# Mutating a minibinder against the Ras-associating domain of Ras and Rab interactor 1

The target is the Ras-associating domain of human Ras and Rab interactor 1.

Target sequence: FQHLLRVAYQDPSSGCTSKTLAVPPEASIATLNQLCATKFRVTQPNTFGLFLYKEQGYHRLPPGALAHRLPTTGYLVYRRAEW

Starting minibinder: MRMSRDDLFHLFFYVDFGVIAPPAEDNPDYYIIRLSKKEMRRLIRETRKAIKKYRGTEYEETLKYLLDMYKRAEAQ

Co-folded model of the target and the binder:
């Protein structure tokens, strides 16, 4: 069964939007990266990462981590890793 | 309407409303929301629904603050 996650897309030139992803059970952050690349139609997905935005800072999520073990606080953000 | 990143993310994660928000030209920590009158009324309606959904939680006051911000923007 799939879970629903809200993810914000953030780009310094085009701005922000958000979408809801249907995420497989036991999905890794690497899997979420792939889903985000498709959902947001990015052209260079290898330059993007998933971050937890909290306390006015971004914390990159390791690709091997599991999505269902993410903290319940903060905002899940898909953005370029090197900004 | 001009929103801080934190306010925009609160809208994105707790209100069922889709918008594309380009960055403000003078401060990249802020975003510009340009809505028609119809879209603004829809945003207000959806934010009221979210306030009901999150009543009694820590998010209720932030959502009320956002609602007040939208209503001030609509009046102008």

Every structure and every effect on binding described here is a computed prediction, presumably a reasonable guess, and none has been measured.

## 1. Pro23Ser/Tyr31Leu

In the starting design, our first reference, binder Pro23 sits in a loop against target Ser13 and Gly15. Binder Tyr31, on the second strand, hydrogen-bonds to target Gln10 and rests on Gly15 and Cys16. Relative to the reference, Pro23Ser/Tyr31Leu is predicted to disfavor complex formation.

The variant cannot be placed reliably on the target, so its contacts are unknown. Serine may loosen the loop, and leucine cannot supply the tyrosine's hydrogen bond, but either mutation could be responsible. Neither is kept.

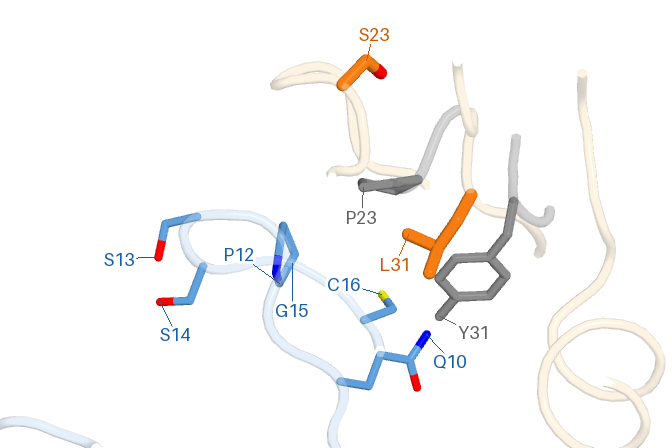
Pro23Ser/Tyr31Leu beside target Gln10 and Pro12 through Cys16, with old side chains in gray, new ones in orange and target residues in blue. Here and below, any dashes link polar atoms that lie close in one sampled model; a bond that most other predictions lack is treated as absent in the text.

## 2. Pro23Tyr

Here only the binder proline lying against target Ser13 and Gly15 changes, to a large aromatic residue. The modelled interaction of the Pro23Tyr variant loses strength against the reference.

Again no dependable binding mode emerges. Tyrosine may be too bulky here, or the loop may need the backbone restraint of the proline ring. The starting design remains the reference.

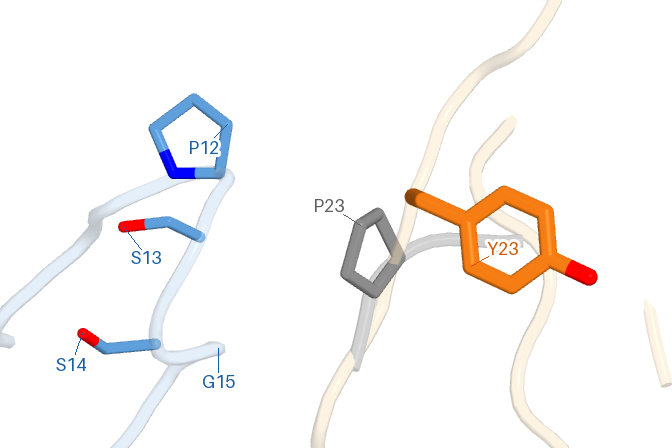
Pro23Tyr with target Pro12, Ser13, Ser14 and Gly15.

## 3. His10Phe/Ile20Thr

His10, on the binder's first helix, hydrogen-bonds to target Tyr75, while Ile20, in the following loop, only grazes target Cys16 and Thr17. Given His10Phe/Ile20Thr, the variant is expected to surpass the reference in binding by a wide margin.

Phe10 makes only light contact with target Tyr75, as does Thr20 with target Ser14, Cys16 and Thr17. Binder Phe9 gains packing against target Cys16, and binder Pro23 loses it against Gly15. These small shifts do not explain so large a gain, and this variant alone cannot apportion it. Both mutations go forward in the new reference.

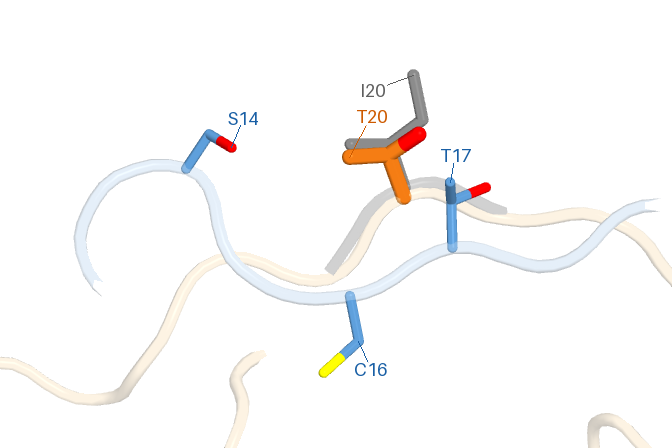
Ile20Thr with target Ser14, Cys16 and Thr17.

## 4. Pro23Thr

In this reference, binder Pro23 leans on target Ser13. The Pro23Thr variant is predicted to lose affinity for the target.

Thr23 merely brushes target Pro12 and Gly15. The binder helix gains contacts with target Tyr53 and Ala8, but binder Phe9 and Tyr31 lose their packing on target Cys16 and Gly15, respectively. Since a small replacement fares poorly just as a large one does, I suspect that proline's restraint of the loop matters more than its size. Pro23 stays.

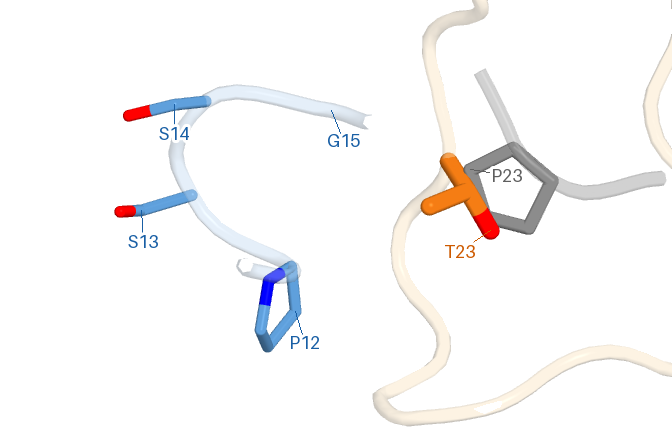
Pro23Thr beside the target loop from Pro12 to Gly15.

## 5. Asp16Pro

Binder Asp16 lies in the loop just past the first helix and has no persistent contact with the target. Relative to the reference, Asp16Pro seems to leave predicted complex formation unaffected.

Proline finds no partner either, and the only change is that binder Phe13 no longer packs against target Leu76. The position apparently tolerates both a lost charge and a stiffer backbone. The mutation is not carried forward.

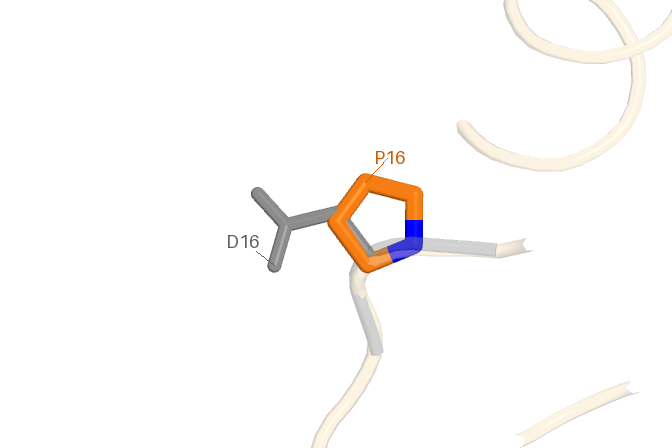
Asp16Pro, with no target residue near enough to be drawn.

## 6. Phe12Lys

Binder Phe12, on the first helix, lays its ring across target Cys16, Thr17 and Ser18, while its backbone hydrogen-bonds to target Arg6. The computed interaction of the Phe12Lys variant loses a great deal of strength against the reference.

The placement of this variant is too uncertain to read contacts from. A flat ring is well suited to covering the face of a strand, whereas lysine is flexible and carries a charge that is costly to bury, which probably accounts for the loss. Phe12 is retained.

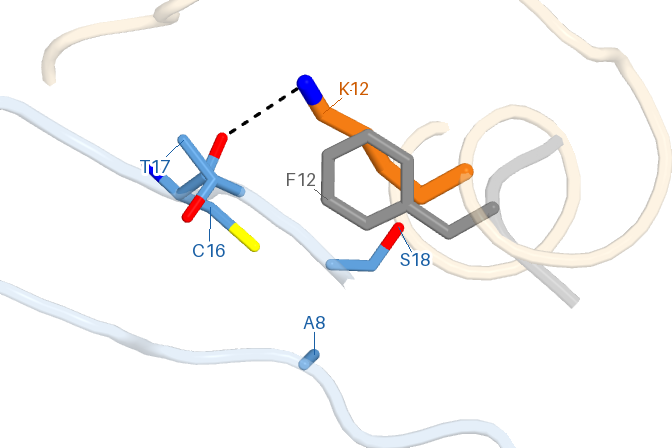
Phe12Lys with target Ala8, Cys16, Thr17 and Ser18.

## 7. Val19Trp

Val19, in the binder loop, hydrogen-bonds through its backbone to target Thr17. Given Val19Trp, the variant is expected to fall far short of the reference in binding.

Trp19 only skims target Cys16 and Thr17, and the backbone bond to Thr17 passes to binder Gly18. On the helix, Phe9 loses its packing against target Ala8 and Cys16, and Phe13 against target Leu76. The bulky indole probably displaces the loop and disturbs the seating of the helix as well. The reference is unchanged.

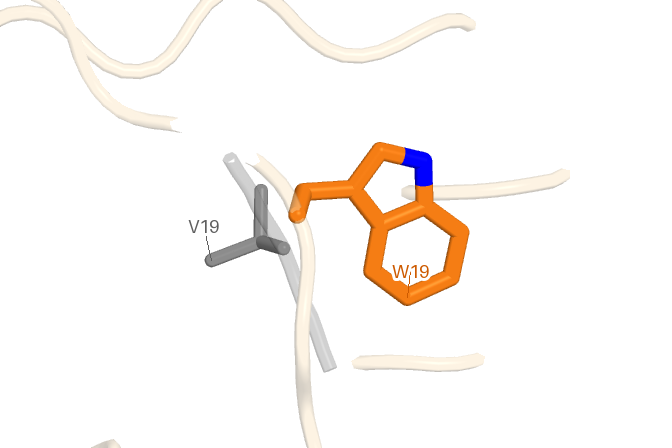
Val19Trp, with no target residue close enough to appear.

## 8. Val19Ala/Pro22Asn

This variant shrinks binder Val19, whose backbone bonds to target Thr17, and replaces binder Pro22, which lightly touches target Ser14 and Gly15. The Val19Ala/Pro22Asn variant is predicted to lose affinity.

Ala19 lacks the backbone bond, while Asn22 is as peripheral as the proline was. Binder Thr20 settles against target Thr17, but binder Pro23 and Tyr31 lose their packing on target Ser13 and Gly15. The bond from position 19 disappears with both a larger and a smaller residue, so valine may be the size that positions this backbone, although Pro22Asn could share the blame. Both mutations are dropped.

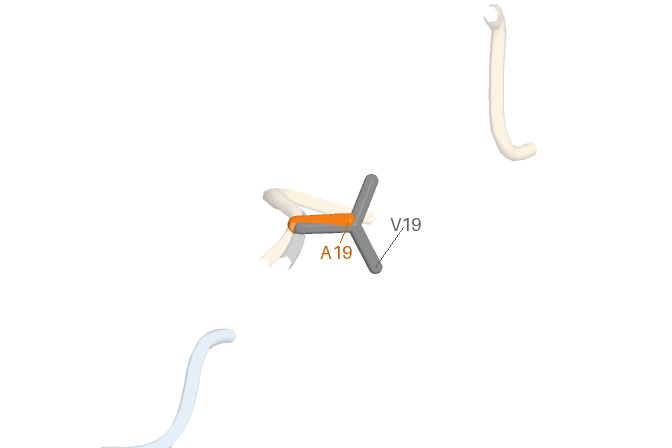
Val19Ala, with no target residue within drawing distance.

## 9. Pro22Tyr

Now binder Pro22, with its glancing contact to target Ser14 and Gly15, changes alone. Relative to the reference, Pro22Tyr appears to make no real difference to modelled complex formation.

Tyr22 does pack against those residues, and binder Phe12 and Tyr14 gain contact with target Ala8 and Tyr75. However, binder Pro23 and Tyr31 give up their packing on target Ser13 and Gly15, so gains and losses may cancel. The reference keeps Pro22.

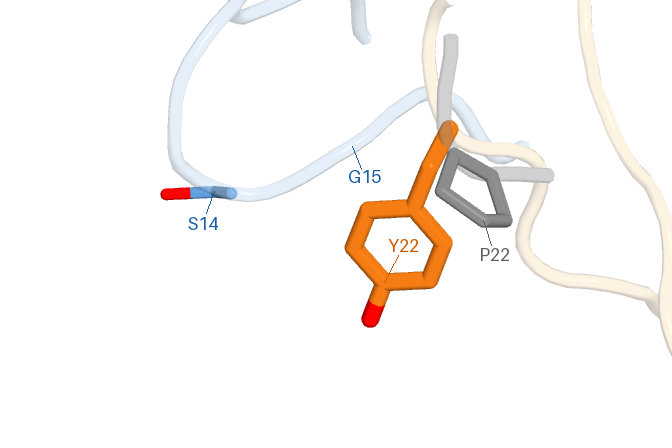
Pro22Tyr with target Ser14 and Gly15.

## 10. Phe12Leu

The binder ring that covers target Cys16, Thr17 and Ser18 is exchanged for a smaller aliphatic side chain. The predicted interaction of the Phe12Leu variant is much weaker than that of the reference.

Leu12 makes backbone hydrogen bonds to target Arg6 and Ser18 but packs only against Thr17. The binder loop shifts its pairing: Val19 leaves target Thr17 and takes over from Ala21 in bonding to the backbone of target Cys16. A new salt bridge from binder Asp16 to target Arg6 does not make up the loss. Taken with the lysine variant, this suggests that hydrophobicity is not enough and that the site needs the breadth of an aromatic ring. Phe12 stays.

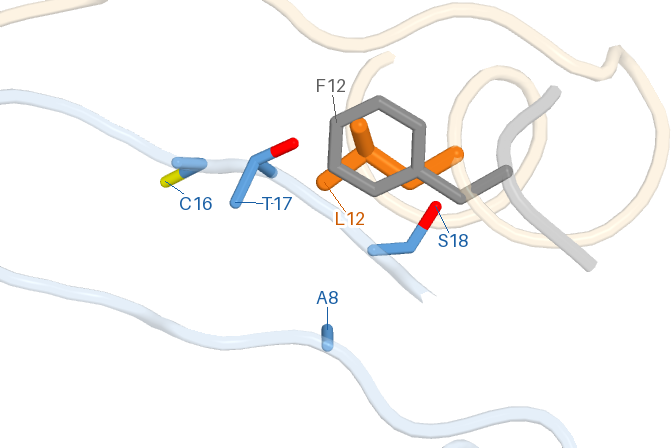
Phe12Leu with target Ala8 and Cys16 through Ser18.

## 11. Tyr14Ile

In the reference, Tyr14 on the binder's first helix just reaches target Tyr75. Given Tyr14Ile, the variant is expected to roughly equal the reference in binding.

Ile14 is similarly marginal. The backbone bond to target Arg6 moves from binder Phe12 to Asp16, binder Asp6 bonds to target Gln56, and the phenylalanines trade some packing around target Ala8 and Leu76. Position 14 probably lies at the rim of the interface, where a ring is dispensable. The mutation is not adopted.

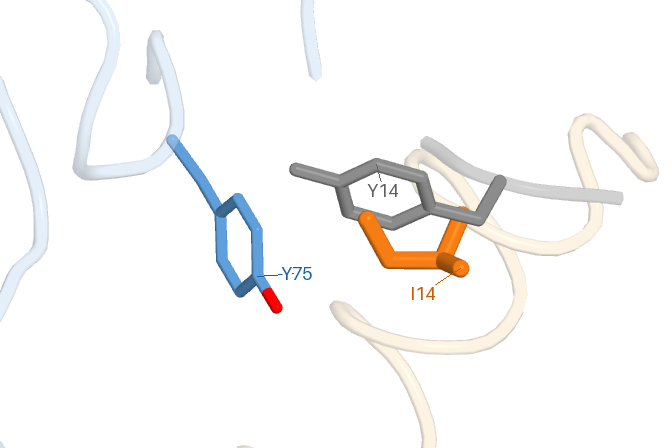
Tyr14Ile beside target Tyr75.

## 12. Gly18Asp

Gly18, in the binder loop, makes no lasting contact with the target, and this mutation gives it an acidic side chain. The Gly18Asp variant is predicted to keep about the affinity of the reference.

Asp18 forms a salt bridge with target Arg6, and some packing is added elsewhere against target Tyr53, Tyr75 and Ser14. The ion pair may only just repay the cost of stripping water from its charges. The reference stands.

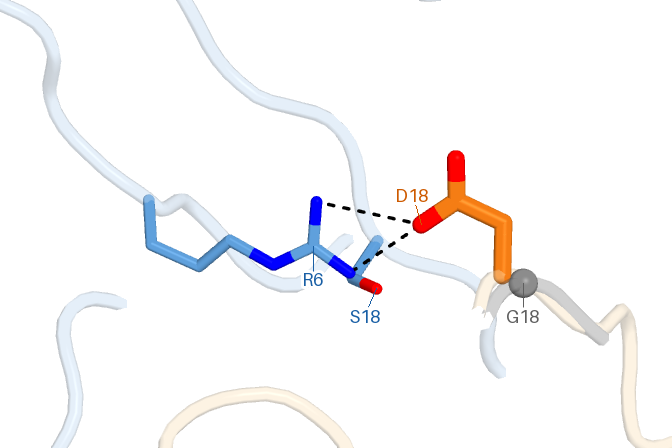
Gly18Asp with target Arg6 and Ser18.

## 13. Gly18Ser

The same binder glycine, still without a steady partner, now becomes a small, neutral, polar residue. Relative to the reference, Gly18Ser is predicted to favor complex formation.

Binder Ser18 hydrogen-bonds to target Thr17 and to both the side chain and the backbone of target Ser18. A short hydroxyl seems to match the polar groups of this strand, at a lower desolvation cost than aspartate. This variant becomes the reference.

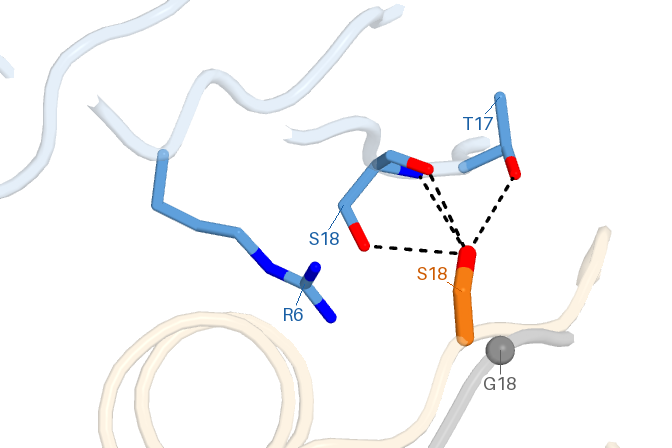
Gly18Ser with target Arg6, Thr17 and Ser18.

## 14. Thr20His

Binder Thr20 sits loosely beside target Ser14, Cys16 and Thr17. The modelled interaction of the Thr20His variant gains a little strength over the reference.

His20 rests against target Ser14 and hydrogen-bonds to its backbone, while binder Phe9 loses its packing on target Cys16. The imidazole probably spans a gap that threonine could not, with the lost packing perhaps limiting the benefit. His20 joins the reference.

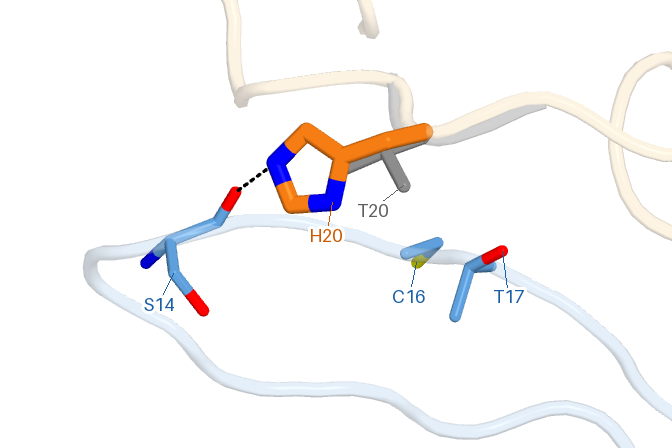
Thr20His with target Ser14, Cys16 and Thr17.

## 15. Phe10His

Binder Phe10, only lightly in contact with target Tyr75, reverts to the histidine of the starting design. Given Phe10His, the variant is expected to fall far short of the reference in binding.

Yet His10 both hydrogen-bonds to target Tyr75 and packs against it. Binder Ser18 and Pro23 also gain contacts with target Arg6 and Gly15, and only the packing of binder Phe9 on target Ala8 is lost. The contacts therefore do not explain the result; phenylalanine may stabilize the helix or be cheaper to shield from water. Because this reversion isolates position 10, it suggests that His10Phe supplied much of the gain in variant 3. Phe10 is kept.

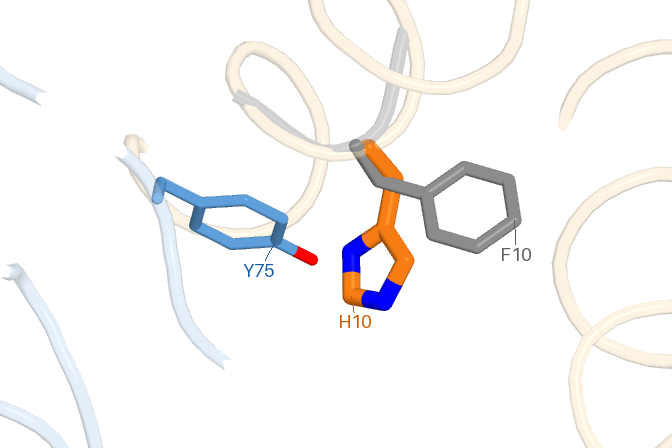
Phe10His beside target Tyr75.

## The final design and what the target wants

The best design is variant 14, which carries His10Phe/Gly18Ser/Ile20His relative to the starting design and is predicted to bind far better, with a confidently modelled interface.

Final sequence: MRMSRDDLFFLFFYVDFSVHAPPAEDNPDYYIIRLSKKEMRRLIRETRKAIKKYRGTEYEETLKYLLDMYKRAEAQ

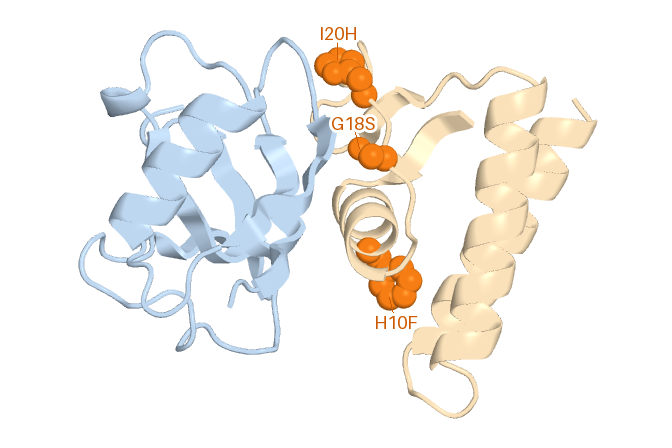
The final complex, with the target in pale blue, the binder in pale orange and the side chains that differ from the start as orange spheres.

The predictions favor a binder that lays an aromatic helix face across the target's strands. Binder Phe9 and Phe13 cover the patch around target Ala8 and Tyr75, flanked by binder Arg5 and Asp6 at target Tyr53 and by binder Leu8 at target Cys16, although none of these was varied. The clearest preferences are for phenylalanine at position 12, spanning target Cys16 to Ser18, and for phenylalanine over histidine at position 10, despite its slight direct contact.

In the binder loop, they favor residues that support hydrogen bonding along target Ser14 to Ser18. That means a small hydroxyl at binder position 18, valine at 19 and, more modestly, histidine at 20, with the Ala21 backbone paired to target Cys16. Proline is preferred at 23, and binder Tyr31 is sensibly kept for its bond to target Gln10, though it was never changed alone. Binder positions 14, 16 and 22 each tolerate a substitution without benefiting from it.

The predictions argue against lysine or leucine at binder position 12, histidine at 10, tryptophan at 19 and replacing Pro23. They also caution against trusting an added salt bridge or hydrogen bond on sight, since neither guarantees better predicted binding to this target.